Minibinder design against an archaeal protein adenylyltransferase

A helical leucine, set among nonpolar side chains beside an acidic patch, marks the binding site on this protein adenylyltransferase from unclassified Candidatus Micrarchaeota. The structures are models, and every statement about binding is a prediction drawn from them, not a measurement.

Target sequence, possibly a single domain: MDRLASKLAPVFRQFGVTRASIFGSWARGEQKKCSDVDLLAEIPGSLLDVARLELAAEKRLRKSVDVLTYGGIDPLLKNRILGEEVRII

Starting binder, 92 residues: SSRSERRELVSRFIALMESRFDIRSLPNKEARKAFRLFLVEIVDALESGDDIDPKDILRELKRIFDGYSRDSEHSRAVFAELYESLAKIVRQ

Structure prediction before any mutation:
């Protein structure tokens, strides 16, 4: 079972995450153990809810996590990120 | 001021920051993480009943922007107006 997806399932339920993917080095299989986890998420709510999701994910994974929302992707990077994303829910 | 008044101030801070601040204007991951931690720590402290001096909040916000935001004249203008708006709230 995918360890990232199973560890994050309770966090996703807590914050109402309806869609989530990994991108970056973890999606490409190029990660090191200390690599940041780049998480793309669809979440209801505000900037505070995204911040709380990020911190909860970091606690759960014991790794640095950077959360972006689908609406918050830098337009210059959008094709790259969406082209490499790996769905986890 | 009372705890109720401080909670109202924090609610106004959060609403103002969410309406006026684009997280993408911060230059890098470290800046975004510092800002997100700052937001959560403020709200968590007030929700737990801790007493927080709003002036300390303003000082920390300024430090974050001074240390990380160099992107553009537009970003600096938005920060200045955000800071002034928050400072007016604190002075009440």
């Amino acid at each position: 079972m995918d360890r990232l997806a199973s560890k994050l399932a309770p966090v996703f339920r807590q914050f109402g995450v309806t869609r989530a993917s990994i991108f970056g080095s973890w999606a490409r299989g190029e990660q090191k153990k200390c690599s940041d986890v780049d998480l793309l998420a669809e979440i209801p709510g505000s900037l505070l809810d995204v911040a709380r999701l990020e911190l909860a994910a970091e606690k759960r994974l014991r790794k640095s996590v950077d959360v972006l929302t689908y609406g918050g992707i830098d337009p210059l990077l959008k094709n790259r990120i969406l082209g490499e994303e790996v769905r986890i829910i | 001021s009372s705890r109720s008044e401080r909670r109202e101030l924090v609610s106004r801070f959060i609403a103002l920051m969410e309406s006026r601040f684009d997280i993408r204007s911060l230059p890098n991951k470290e800046a975004r993480k510092a800002f997100r931690l700052f937001l959560v720590e403020i709200v968590d402290a007030l929700e737990s009943g801790d007493d927080i001096d709003p002036k300390d909040i303003l000082r920390e916000l300024k430090r974050i922007f001074d240390g990380y935001s160099r992107d553009s004249e537009h970003s600096r203008a938005v920060f200045a107006e955000l800071y002034e708006s928050l400072a007016k709230i604190v002075r009440q």

That leucine is target L47. All mutations are in the binder, and target residues are labelled as such. Each trial is built on and compared with the working design, the best so far.

Trial 1. K29Q, L39W and V43I, all in helix 2, weaken predicted binding. K29 originally forms salt bridges with target D36 and D38, while L39 and V43 rest against target L47 and L48. Lost charge or added bulk could be responsible, but the variant cannot be placed reliably.

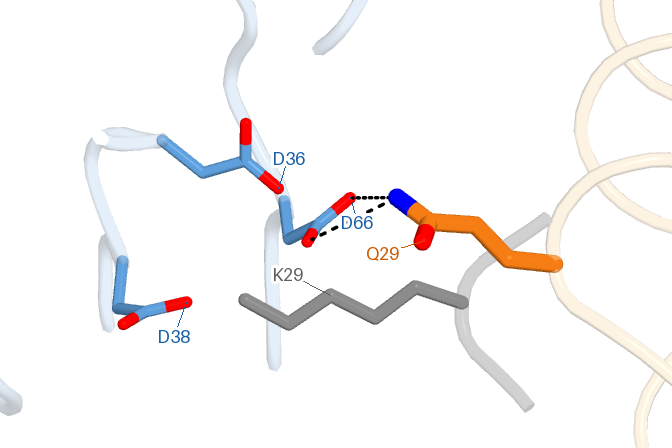
K29Q near target D36, D38 and D66, with the old side chain gray, the new one orange and target residues blue. Throughout, dashed lines are the polar contacts of just the one model drawn; the text goes by what most predictions agree on, which may be fewer bonds.

Trial 2. With R32Q and K33F in helix 2, predicted affinity decreases. R32 pairs with target D66, and K33 with target E54 and E58. Removing positive charge opposite these acids is a plausible cause, though the new binding mode is uncertain.

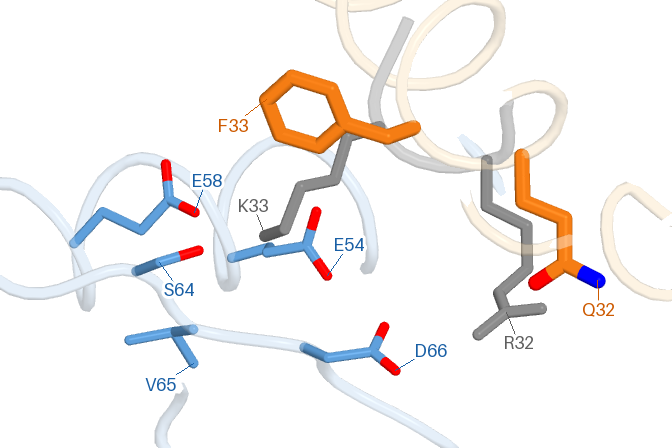
R32Q and K33F, overlaid on the earlier pose, with target E54, E58, S64, V65 and D66.

Trial 3. E18K in helix 1, with D44H and E47I in helix 2, is expected to give a weaker binder. The mutations replace a hydrogen-bond partner of target S46 and the acids that pair with target R52. No dependable model of the complex shows which change matters.

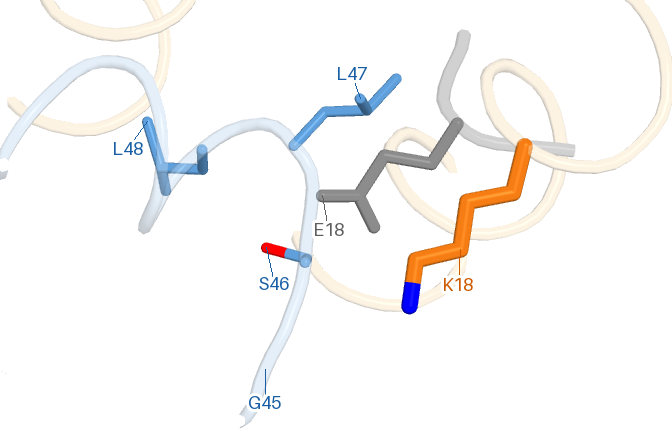
E18K beside target G45, S46, L47 and L48.

Trial 4. K33V and D44A in helix 2 leave predicted binding about the same. V33 only grazes target E54, and A44 gives up the salt bridge to target R52, so the original charge pairs appear dispensable here. A new contact between I14 and target L48 may compensate. The working design is unchanged.

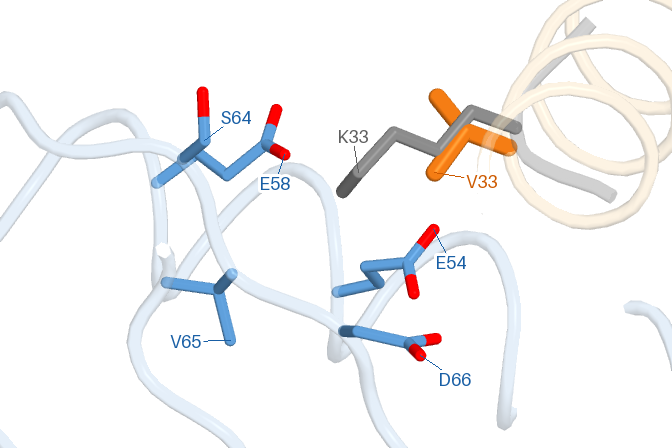
K33V with target E54, E58, S64, V65 and D66.

Trial 5. P27K, in the loop before helix 2, makes predicted binding much stronger. Neither residue touches the target steadily, and E18 loses its hydrogen bond to target S46, so contacts do not explain the gain. A freer backbone or extra positive charge near the acidic patch might. P27K enters the working design.

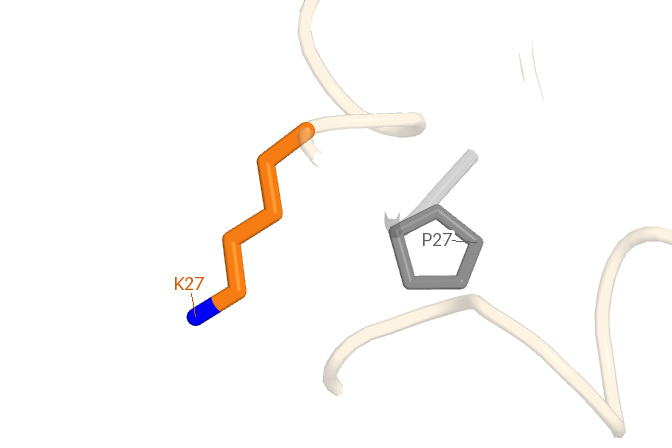
P27K, with no target residue close enough to draw.

Trial 6. I14V in helix 1, R36K in helix 2 and G49L in the following loop increase predicted affinity. K36 keeps arginine's salt bridges to target E54 and D66 and its hydrogen bond to the target V67 backbone. It also meets target L47, as F21 now does. V14 still touches target L48, and L49 makes no steady contact. Better packing around target L47 may account for the gain, but no mutation is isolated. All three are kept.

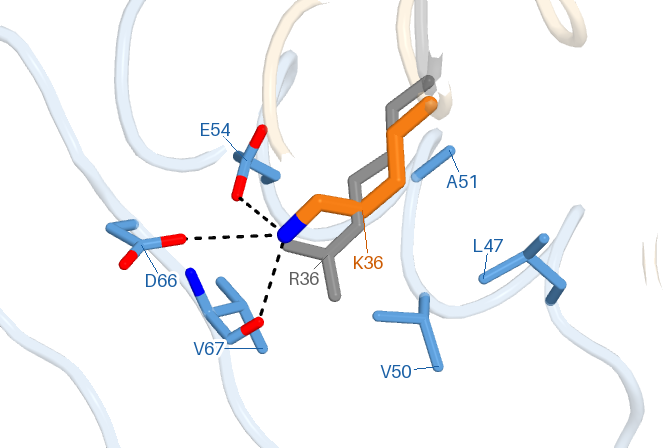
R36K among target L47, V50, A51, E54, D66 and V67.

Trial 7. E18S in helix 1 has little effect on predicted affinity. In the working design, E18 lies against target S46 and L47 and hydrogen-bonds to the latter's backbone. Serine barely reaches target L47, suggesting these contacts are not essential. E18 stays.

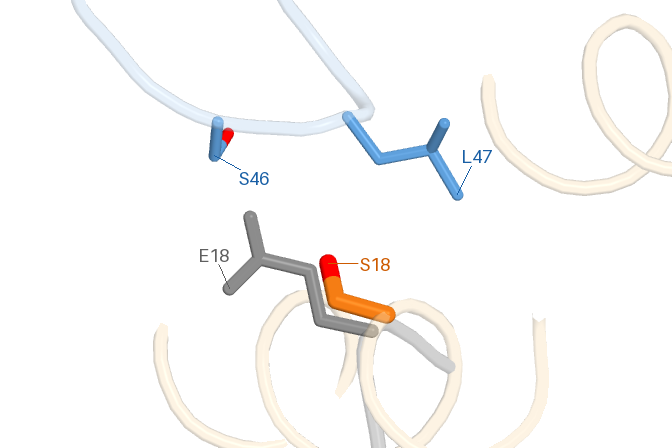
E18S beside target S46 and L47.

Trial 8. M17R in helix 1 is predicted to destabilize the complex greatly. M17 only brushes target L47, and the variant's position on the target is unresolved. A charged side chain may disrupt nonpolar packing at the interface or within the binder.

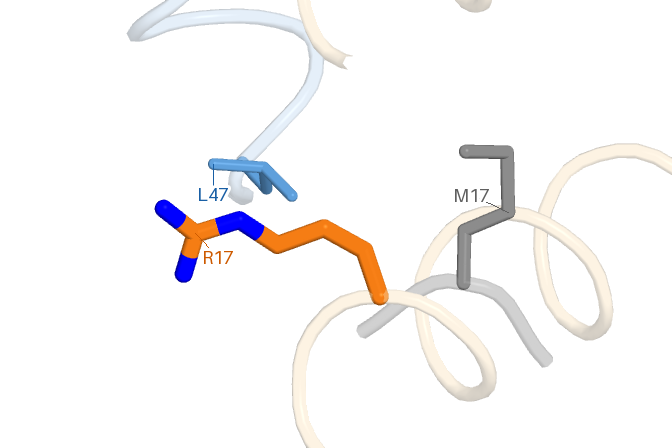
M17R near target L47.

Trial 9. With E18L, predicted binding is much weaker. Leucine touches target L47 without the hydrogen bond, while V14 loses target L48 and F21 loses target L47. Since serine is tolerated without that bond, the likelier problem is a branched, nonpolar side chain unsettling its neighbors.

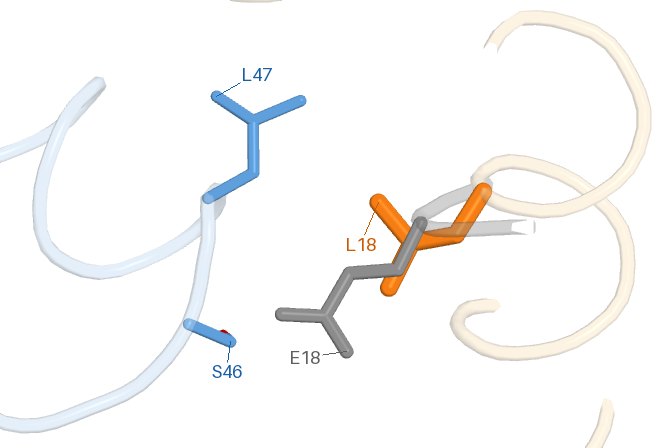
E18L beside target S46 and L47.

Trial 10. V10I in helix 1 and L37R in helix 2 are expected to make a stronger binder. R37 preserves leucine's contact with target L55 and adds a salt bridge to target E58, a good use of a long chain with a charged tip. K33 trades its link to target E54 for a hydrogen bond to target S64. I10 has no steady target contact, making R37 the likelier, though unproven, contributor. Both are carried forward.

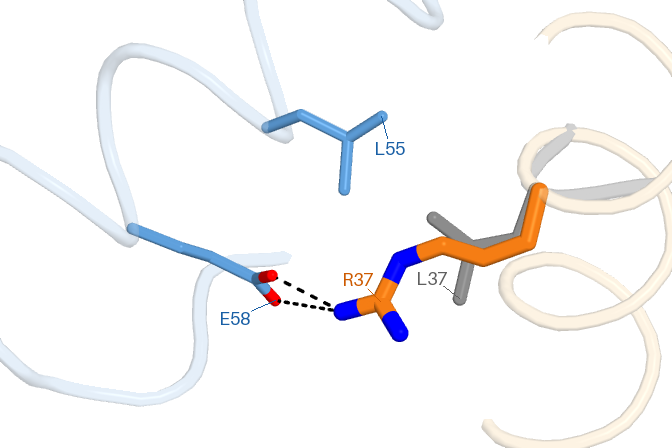
L37R with target L55 and E58.

Trial 11. E18S, now on the updated working design, leaves predicted binding essentially level. Serine again trades glutamate's contacts for a faint touch on target L47, so a small polar residue seems adequate here. It is not adopted.

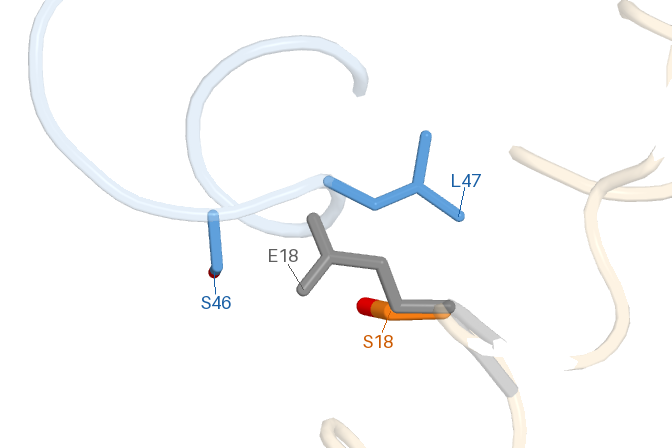
E18S near target S46 and L47.

Trial 12. M17V and E18S in helix 1, with A87L in helix 4, lower predicted affinity. V17, like methionine, just skims target L47, and L87 makes no steady contact. K36 loses target L47, while K33 regains target E54. Because E18S alone is neutral, suspicion falls on the other mutations, perhaps through the binder's internal packing.

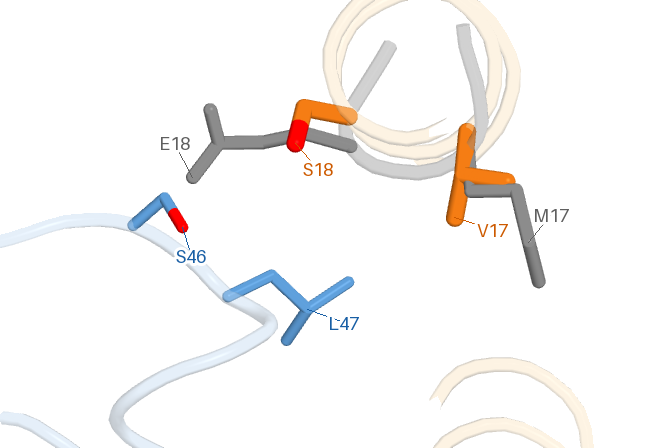
M17V and E18S with target S46 and L47.

Trial 13. F21Y, in the loop after helix 1, makes no clear difference to predicted binding. Either ring rests on target L47, and the added hydroxyl finds no target partner. F21 remains.

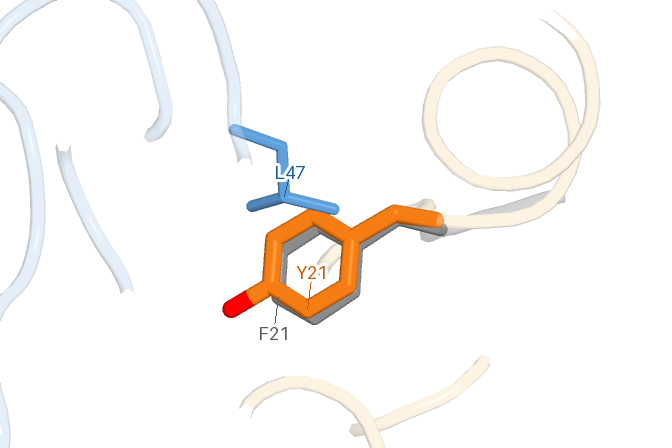
F21Y against target L47.

Trial 14. V14E in helix 1 and K33F in helix 2 sharply decrease predicted affinity. E14 hydrogen-bonds to target S46 and the target L48 backbone but gives up valine's nonpolar contact. F33 loses lysine's bonds to target E58, S64 and the V65 backbone. Given the earlier tolerance of K33V, the ring's bulk or the new charge beside target L48 may matter more than those bonds.

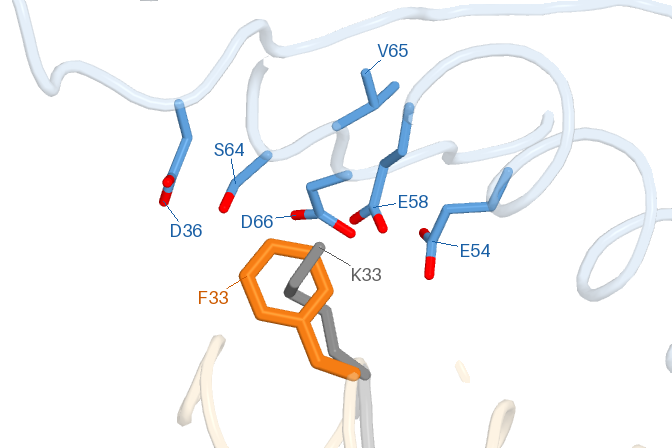
K33F with target D36, E54, E58, S64, V65 and D66.

Trial 15. E18D in helix 1, with K33H and K36L in helix 2, is expected to yield a far weaker binder. L36 still touches target L47 and A51 but cannot bond to target E54, D66 or V67. The shorter D18 loses its backbone hydrogen bond, and H33 holds target E58 without a salt bridge. New salt bridges from K29 and R32 evidently do not compensate, though the blame cannot be divided.

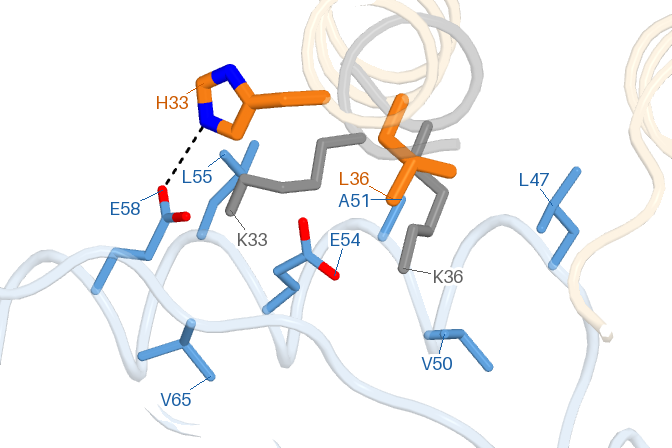
K33H and K36L with target L47, V50, A51, E54, L55, E58 and V65.

Trial 16. E18H in helix 1, plus F35Y and R37L in helix 2, leaves predicted binding much weaker. H18 and Y35 both touch target L47, but the backbone hydrogen bond from position 18 is gone. L37 keeps target L55 and forfeits the salt bridge to target E58. That reversal probably contributes, and either new ring may fit poorly.

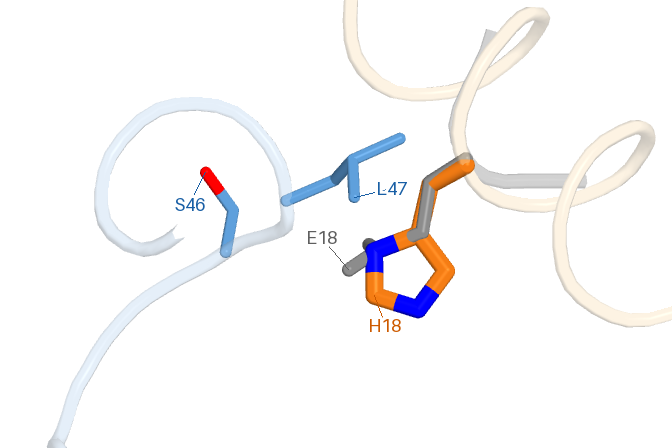
E18H beside target S46 and L47.

Trial 17. E18W in helix 1 and K33F in helix 2 are predicted to destabilize the complex severely. Large rings replace side chains that hydrogen-bond to the backbone of target L47 and V65. Crowding is plausible, but no trustworthy pose emerges to confirm it.

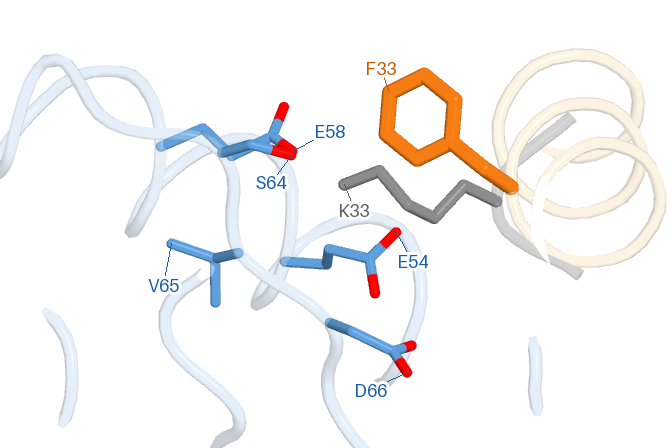
K33F, overlaid on the earlier pose, with target E54, E58, S64, V65 and D66.

Trial 18. With I23R in the loop and K29N and E47W in helix 2, predicted affinity falls. R23 loses isoleucine's contact with target D74, N29 lacks the salt bridges to target D36 and D38, and W47 no longer engages target R52. Any of these losses could contribute.

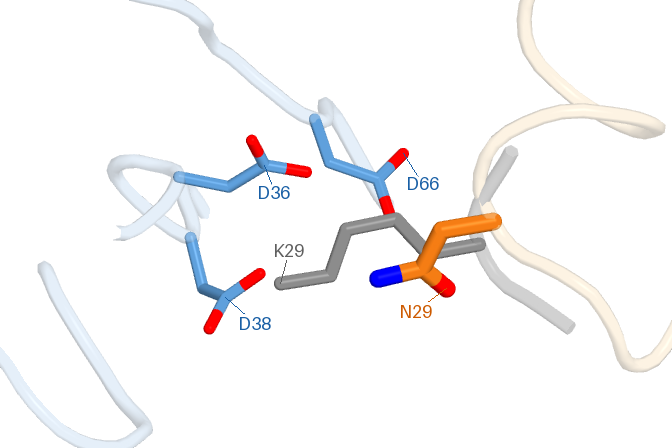
K29N near target D36, D38 and D66.

The best design is that of trial 10, carrying V10I, I14V, P27K, R36K, L37R and G49L. Its interface is modeled with confidence, and its predicted binding is far stronger than the starting binder's.

Final sequence: SSRSERRELISRFVALMESRFDIRSLKNKEARKAFKRFLVEIVDALESLDDIDPKDILRELKRIFDGYSRDSEHSRAVFAELYESLAKIVRQ

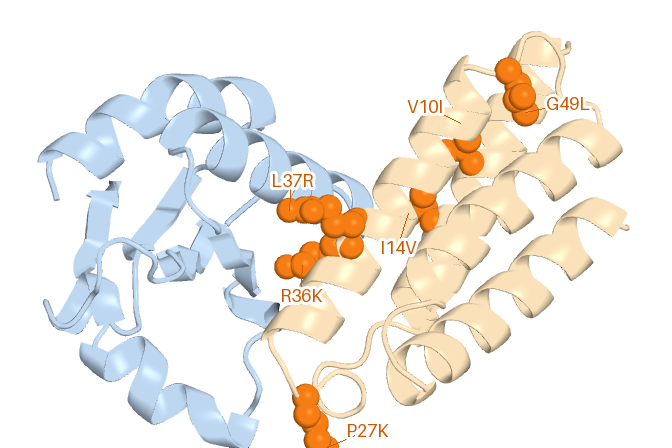
The final complex, with the target pale blue, the binder pale orange and side chains that differ from the start as orange spheres.

The predictions favor nonpolar cover for target L47, L48 and A51, supplied by binder V14, F21, F35, L39, V40 and V43, with tyrosine also acceptable at 21. They favor long, positive side chains toward the acidic patch: K29 for target D36 and D38, R32 for target D66, K36 for target E54 and D66, and R37 for target E58. Binder D44 and E47 pair with target R52, although D44A is tolerated alongside K33V. Much of this evidence comes from combined mutations.

Single mutations give the clearest guidance: lysine over proline at loop position 27, glutamate or serine over leucine at 18, and no arginine at 17. More tentatively, the predictions argue against rings at 18 and 33, an acid at 14, and removing the positive charge at 29, 36 or 37.